# Nanobody design against a Desulfobulbales glycoside hydrolase

A tryptophan on a surface loop is the most distinctive residue of this site on a glycoside hydrolase from Desulfobulbales. Around it lie basic side chains on strands and a helical stretch that carries a glutamate. The binder is a nanobody (VHH). Every structure and binding outcome described here is computed, and none is measured.

Target sequence: MIRVLTLAMLVLAGGCGRQTVEPPTHLLSLGLSQSEVKTRLLSQYVTWQGVPYRNGGQGRRGLDCSAFVQLTYQQKFGLKLPRTTEQQANLGGLITNSGLRPGDLIFFKTGWNDRHIGIYLEKYRFIHVSTTVGVTISKMTDPYWYERYWQARRVFN

Starting nanobody: QVQLQESGGGLVQPGGSLRLSCIASGRNFDDYDMGWFRQVPGKERTFVSGISRIGRFTYYVNSVKGRFTISRDRAKNTVYLQMNSLKPEDTAVYYCAAREFYTDEIYWGQGTQVTVSS

The predicted pose of the binder on its target:
């Protein structure tokens, strides 16, 4: 007797059958220049730099990578993003490396099931919450991040 | 579409060692992160160890760190799990897994039984 084991996916009970309020999958227009976006992101970095990583955290005593993205988008762009990295990875439009611009969400795979998110700034640098140093700017070209780079998403124009 | 073929399971005494092998056939081996999972009857399949596409980074669940070593031989399209200092708690069916890096599509082997006698 041959049994085929089908791995049951961990399926969260999502809001099926009723509309949930999610950001659109197409680009939103905010009327901001790339220079304005970069300025707002640098302002966020100055305010939050060094705040430590805390899984599930959302504030000054510690926050995780997706909470920082959610907070930044709310405070600097007036956009409400979902809470988790997994939800954020499905937002907006997919962007190639050559098309990156300030504000793009960039995603990395840091373990078998572990995903990490940051916000693109410029010159292959991004703002994120490092598990070792807290809120910081890192380079996508560093070997650690380069090998783990997965995708980029654009939420607004 | 990758097909995975595991071997190396068996019965071993506590403190003993086993080496699991997983041969991948089909599409480009370097497009996949490879991993080992295990399952005890009546429970969900759980992560044991993983290794990145080119083998530079390895990952372990805390309960196996220092005892298990994952490796891959890219020339032979094979992933290994060297299991040392085995404990009765390690008794499970062990599955090889391949996850395509960009799509997240996952492929499973048939599983191999590891039994550590109490």

Numbering runs sequentially along each chain and follows no antibody scheme. In the starting model, the binder's Asp33, Phe37, Phe47, Ala97 and Arg99 surround that tryptophan, target Trp112. The binder's CDR2 loop meets the helix at target Glu147, while CDR3 reaches target Lys109, Arg115 and Trp150. This nanobody begins as the best design so far.

## 1. Ile54Ser, Arg99Phe and Asp104Val

Binder Ile54 rests against target Glu147. Binder Arg99 lies on target Trp112 and hydrogen-bonds to its backbone and to Asn113, while binder Asp104 forms salt bridges with target Lys109 and Arg115. Replacing all three is expected to reduce affinity greatly. The variant has no reliable bound arrangement, plausibly because hydrophobic side chains cannot replace the polar links of CDR3.

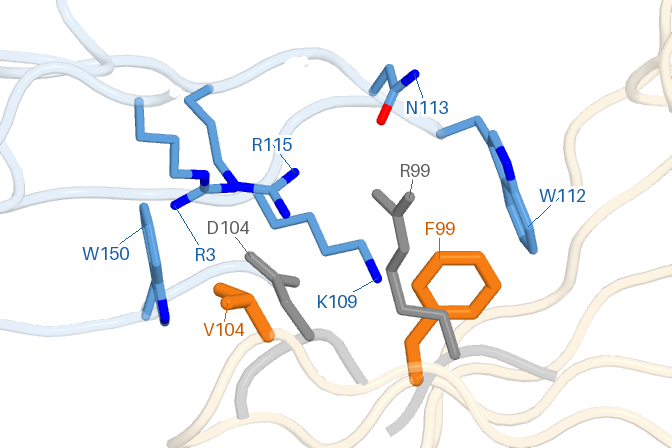
Arg99Phe and Asp104Val are shown with old side chains in gray, new ones in orange, and target residues including Lys109, Trp112, Asn113 and Arg115 in blue. Only one of the repeated predictions is pictured each time, with dashes for its possible hydrogen bonds; the text goes by what most predictions agree on, which may be fewer bonds.

## 2. Ser52Lys and Tyr59Ser

In CDR2, Ser52 hydrogen-bonds to target Glu147, and Tyr59 covers target Thr110 and Gly111. The variant comes out far behind the starting design in the prediction, and its position on the target is uncertain. Lysine could pair with a glutamate but may be too long here, and serine offers much less surface than a ring.

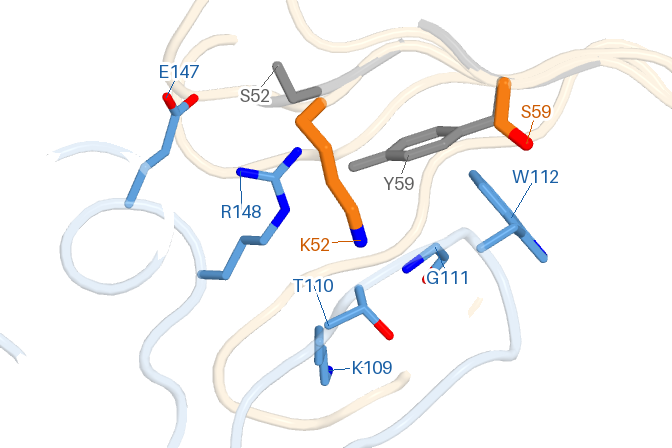
Ser52Lys and Tyr59Ser are overlaid on the earlier pose, near target Thr110, Gly111 and Glu147.

## 3. Phe57Leu, Phe101Leu and Asp104Thr

Binder Phe57 contacts Tyr144, Glu147 and Arg148 on the target helix. Binder Phe101 sits against target Lys109, Tyr149 and Trp150, with a backbone hydrogen bond to Lys109, and binder Asp104 pairs with target Lys109 and Arg115. Together these edits are predicted to be severely damaging. No dependable complex emerges, and the loss of either aromatic surface or negative charge could be responsible.

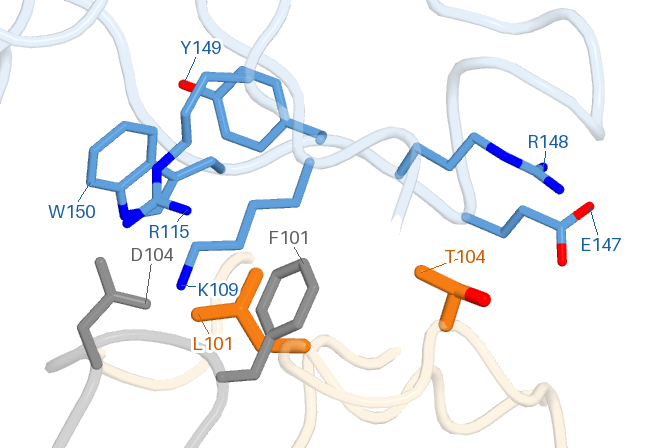
Phe101Leu and Asp104Thr appear with target Lys109, Arg115, Tyr149 and Trp150.

## 4. Met34Tyr, Gly35Glu and Arg99Leu

The binder's Met34 and Gly35 only graze target Trp112, whereas its Arg99 both lies against that residue and bonds to its backbone. The prediction puts this variant far behind, with no clear placement. Leucine cannot make arginine's side-chain hydrogen bonds, and glutamate may push bulk and charge into the space around the tryptophan.

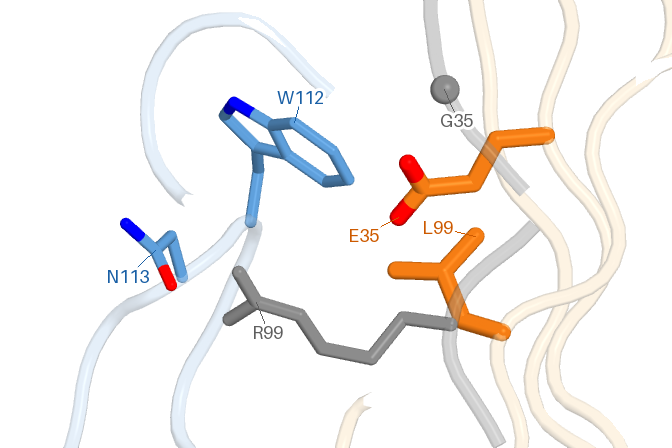
Arg99Leu and Gly35Glu are drawn with target Trp112 and Asn113.

## 5. Gly35Met, Arg53Lys and Asp104Ala

Binder Gly35 and Arg53 make only marginal contact with target Trp112 and Glu147, respectively, while binder Asp104 holds the salt bridges. A large drop in affinity is expected. The new contacts cannot be read reliably, but alanine cannot form a salt bridge, and methionine may crowd the tryptophan.

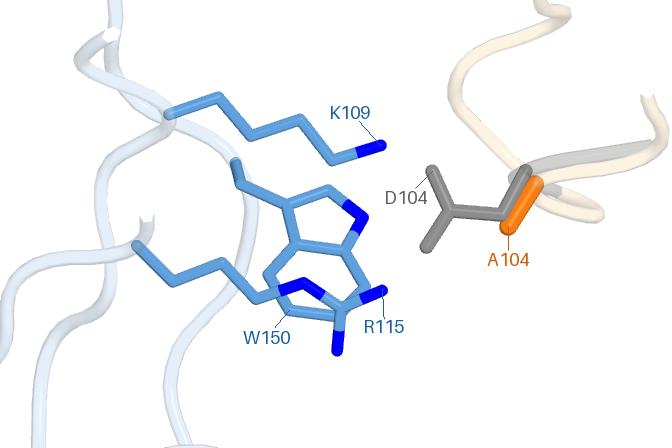
Asp104Ala is overlaid on the earlier pose, with target Lys109, Arg115 and Trp150.

## 6. Tyr102Phe and Asp104Ser

Binder Tyr102 hydrogen-bonds through its backbone to target Trp150, near the salt bridges of binder Asp104. This pair of edits is predicted to be damaging, and the model does not settle on a binding mode. A backbone bond should not need the tyrosine hydroxyl, so the lost charge is the likelier cause.

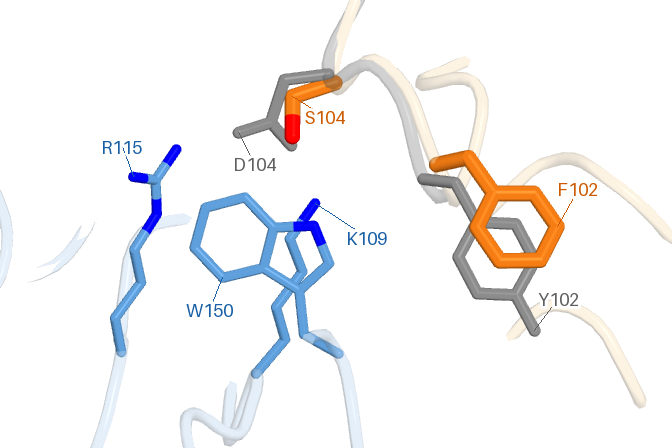
Asp104Ser and Tyr102Phe are superimposed on the earlier pose, beside target Lys109, Arg115 and Trp150.

## 7. Asp104Trp

This edit changes only the binder aspartate that pairs with target Lys109 and Arg115. It is expected to reduce affinity, and it leaves no trustworthy interface to inspect. Here the loss belongs to position 104 alone. Tryptophan's bulk may contribute, but variants with small neutral residues also fall behind, which suggests that the basic patch needs an acidic partner.

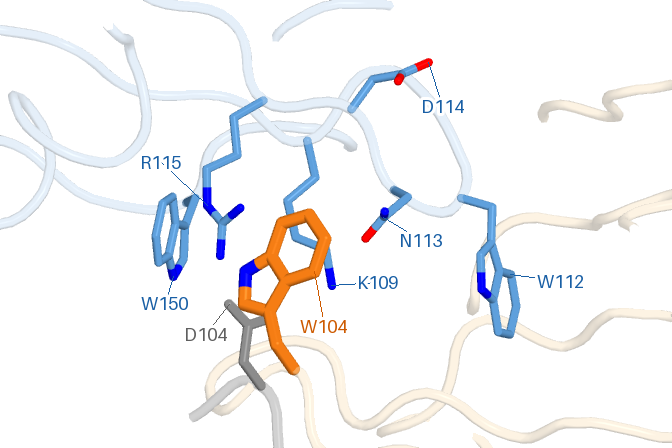
Asp104Trp is shown with target residues including Lys109, Arg115 and Trp150.

## 8. Gly35Glu, Arg56Gln and Ala98Leu

All three binder residues have only glancing contacts: Gly35 and Ala98 with target Trp112, and Arg56 with target Glu147. The variant comes out far behind in the prediction and cannot be placed with confidence. Such light contacts do not explain the loss, though larger residues at 35 and 98 might distort the surface that receives the tryptophan.

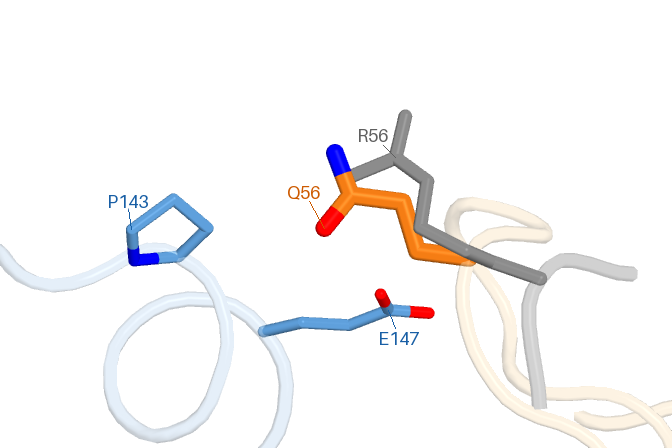
Arg56Gln appears with target Pro143 and Glu147.

## 9. Arg56Thr, Arg99His and Tyr102Ile

Binder Arg56 brushes target Glu147, binder Arg99 engages target Trp112 and Asn113, and the backbone of binder Tyr102 bonds to target Trp150. Affinity is expected to fall with these edits. The bound geometry is unresolved. Histidine may be too short to reproduce arginine's bonds, or branched isoleucine may shift the CDR3 backbone.

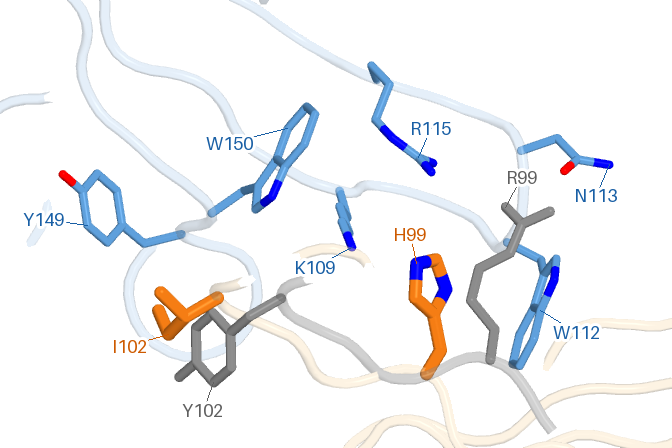
Arg99His and Tyr102Ile are drawn with target Trp112, Asn113 and Trp150.

## 10. Phe101Met

The ring of binder Phe101 nestles among target Lys109, Tyr149 and Trp150. Exchanging it for methionine is predicted to be damaging, and no convincing complex results. Methionine is also hydrophobic, so this single edit suggests that the site prefers a flat, rigid ring to a flexible chain.

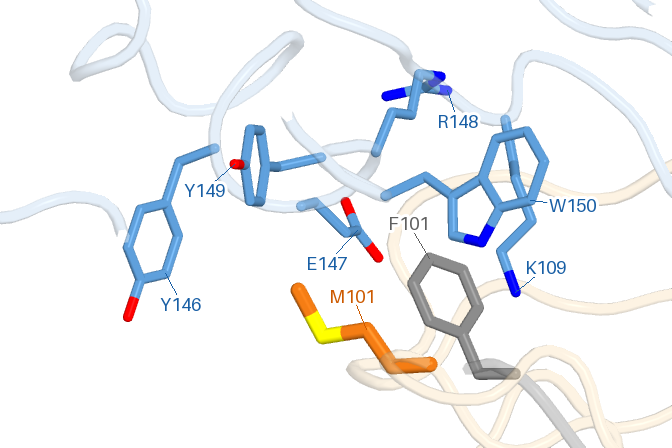
Phe101Met is shown with target Lys109, Tyr149 and Trp150.

## 11. Gly35Leu, Arg99Asp and Phe101Trp

Binder Gly35 lies at the edge of target Trp112, binder Arg99 presses against it, and binder Phe101 fills the patch by target Tyr149. The combination is expected to reduce affinity sharply. With the docking uncertain, the candidate causes are crowding at position 35, a short side chain of reversed charge at 99, and an oversized ring at 101.

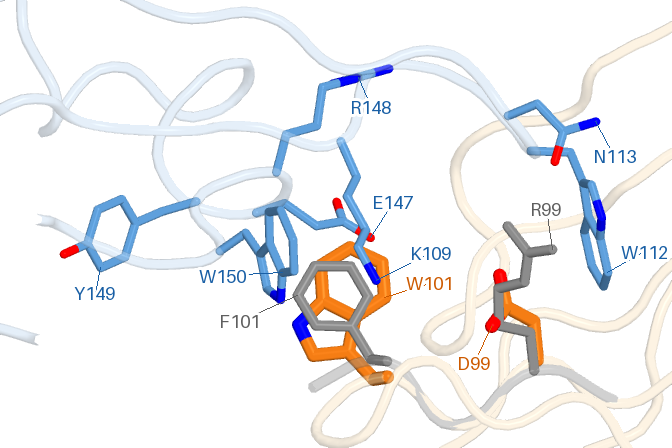
Phe101Trp and Arg99Asp are overlaid on the earlier pose, with target Lys109, Trp112, Asn113 and Tyr149.

## 12. Asp33Tyr and Ile54Val

Binder Asp33 flanks target Trp112, and binder Ile54 leans on target Glu147. This variant falls behind in the prediction, without a well-defined interface. Tyrosine may be too large beside the tryptophan, although its effect cannot be separated from that of the shorter valine.

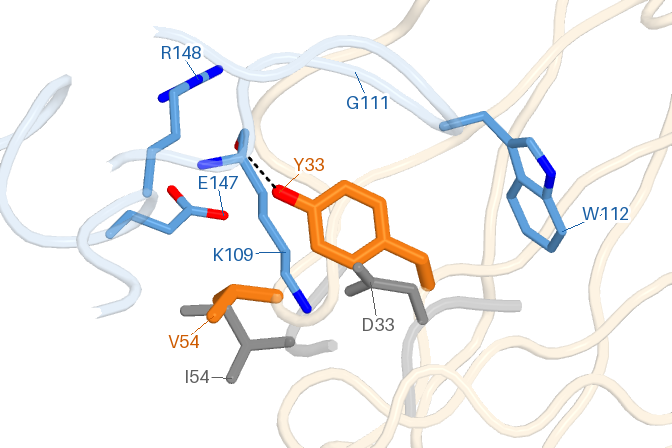
Asp33Tyr and Ile54Val appear with target Trp112, Glu147 and Arg148.

## 13. Phe101Trp and Asp104Tyr

Both binder residues meet target Lys109, Phe101 through packing and a backbone bond, and Asp104 through charge. Enlarging them is predicted to be highly damaging. The model offers no firm contacts, but the larger rings probably compete for room while leaving the lysine without its acidic partner.

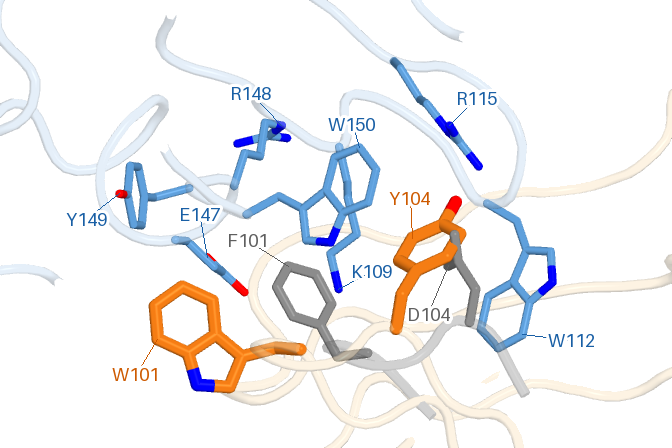
Phe101Trp and Asp104Tyr are drawn with target Lys109, Arg115, Tyr149 and Trp150.

## 14. Arg56Asn, Phe101Leu and Asp104Leu

Binder Arg56 scarcely reaches target Glu147, while binder Phe101 and Asp104 hold the area around target Lys109. The prediction leaves this variant far behind the starting nanobody, which remains the best design so far. Its placement is unreliable. Leucine supplies neither a ring nor a charge, so the loss fits the single edits at 101 and 104.

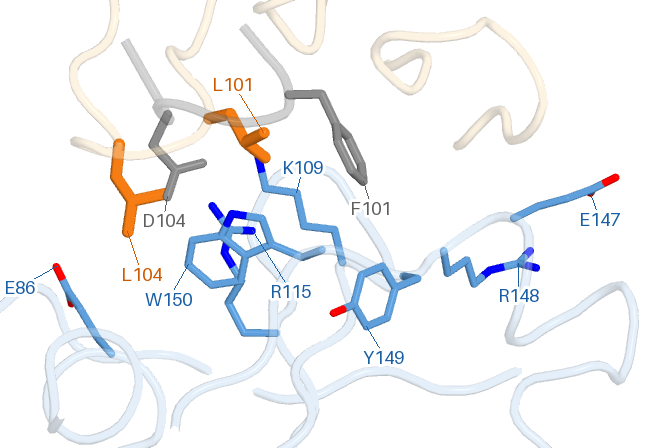
Phe101Leu and Asp104Leu are shown with target Lys109, Arg115, Tyr149 and Trp150.

## 15. Phe57Tyr and Tyr102Trp

Binder Phe57 lies across target Tyr144, Glu147 and Arg148, and binder Tyr102 engages target Trp150 through its backbone. The variant comes out ahead in the prediction and becomes the best design so far, so both edits carry forward.

Binder Tyr57 keeps the same helix contacts. Binder Trp102 retains the backbone bond and also rests against target Trp150. That added aromatic contact is a plausible source of the gain, though neither edit is tested alone.

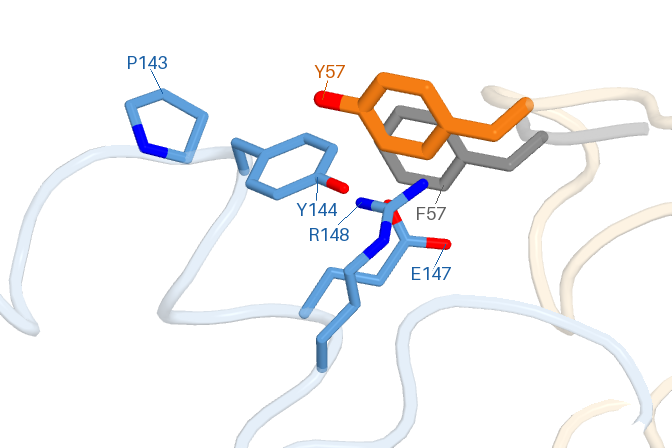
Phe57Tyr appears with target Pro143, Tyr144, Glu147 and Arg148.

## 16. Arg53Lys, Tyr59Phe and Ile106Arg

In the best design so far, binder Arg53 hydrogen-bonds to the backbone of target Glu147. Binder Tyr59 touches target Gly111 and hydrogen-bonds to target Arg148, while binder Ile106 has no consistent partner on the target. The edits are predicted to be advantageous, and all three are kept.

Binder Arg106 now hydrogen-bonds to target Asn113, binder Phe59 sits on target Thr110, and binder Lys53 only skims target Glu147 and Arg148. Elsewhere, binder Ile54 gains a backbone hydrogen bond to target Glu147. Target Arg148 loses its packing with binder Tyr57 and forms a salt bridge with binder Asp33, although it also comes close to the like charge of binder Arg99. Removing the hydroxyl at position 59 may free the target arginine for this pairing, but the new bond from position 106 could equally explain the gain.

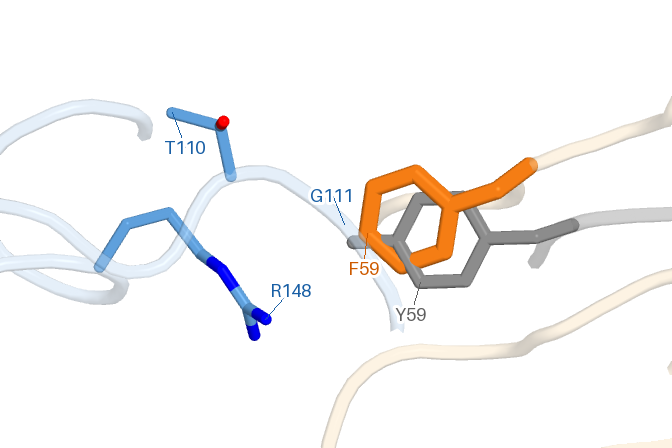
Tyr59Phe is drawn with target Thr110, Gly111 and Arg148.

## 17. Ile54Ser

Binder Ile54 now both touches target Glu147 and makes a backbone hydrogen bond to it. Serine is expected to enhance affinity over variant 16, and the edit is kept.

Binder Ser54 preserves the backbone bond and adds a side-chain hydrogen bond to the glutamate, against which binder Lys53 now settles. A hydroxyl probably suits a carboxylate better than a hydrocarbon does. The same edit appears in variant 1, so that loss more likely stems from the edits at 99 and 104, although the surrounding sequence differs.

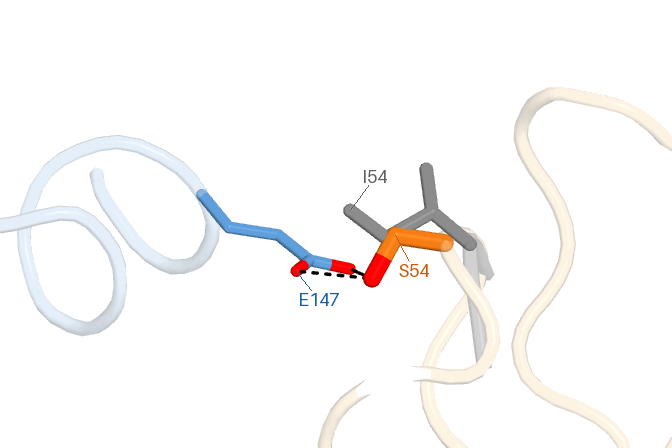
Ile54Ser is shown with target Glu147.

## The resulting design and what the target favors

Variant 17 is the best design overall. It carries Arg53Lys, Ile54Ser, Phe57Tyr, Tyr59Phe, Tyr102Trp and Ile106Arg, and it comes out far ahead of the start in the prediction, with a confidently modelled interface.

Final sequence: QVQLQESGGGLVQPGGSLRLSCIASGRNFDDYDMGWFRQVPGKERTFVSGISKSGRYTFYVNSVKGRFTISRDRAKNTVYLQMNSLKPEDTAVYYCAAREFWTDERYWGQGTQVTVSS

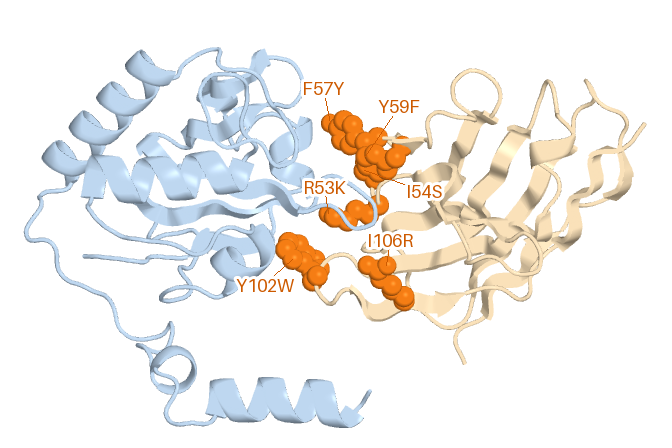
The whole final complex shows the target in pale blue and the binder in pale orange, with side chains that differ from the start as orange spheres.

The predictions favor an acidic residue at binder position 104, facing target Lys109 and Arg115, and phenylalanine at 101, against target Lys109 and Tyr149. They also favor a small hydrogen-bond donor at 54, which joins binder Ser52 in holding target Glu147. Single edits support the choices at 54, 101 and 104.

From grouped edits, the predictions favor binder Trp102 against target Trp150, binder Arg106 reaching target Asn113, and aromatic rings at binder positions 57 and 59, on the helix and by target Gly111 respectively. Target Trp112 stays enclosed by the binder's Asp33, Phe37, Phe47, Ala97 and Arg99, with Asp33 also pairing with target Arg148. Positions 37, 47 and 97 are untested. Every variant that replaces binder Arg99 falls behind, always alongside other edits, so it appears worth keeping despite the nearby positive charges of target Lys109 and Arg148.

The predictions argue most directly against losing the charge at binder position 104 or replacing the phenyl ring at 101. More tentatively, they disfavor larger residues at 33, 35, 52 and 98, where small ones may leave the room that the target's tryptophan and glutamate need.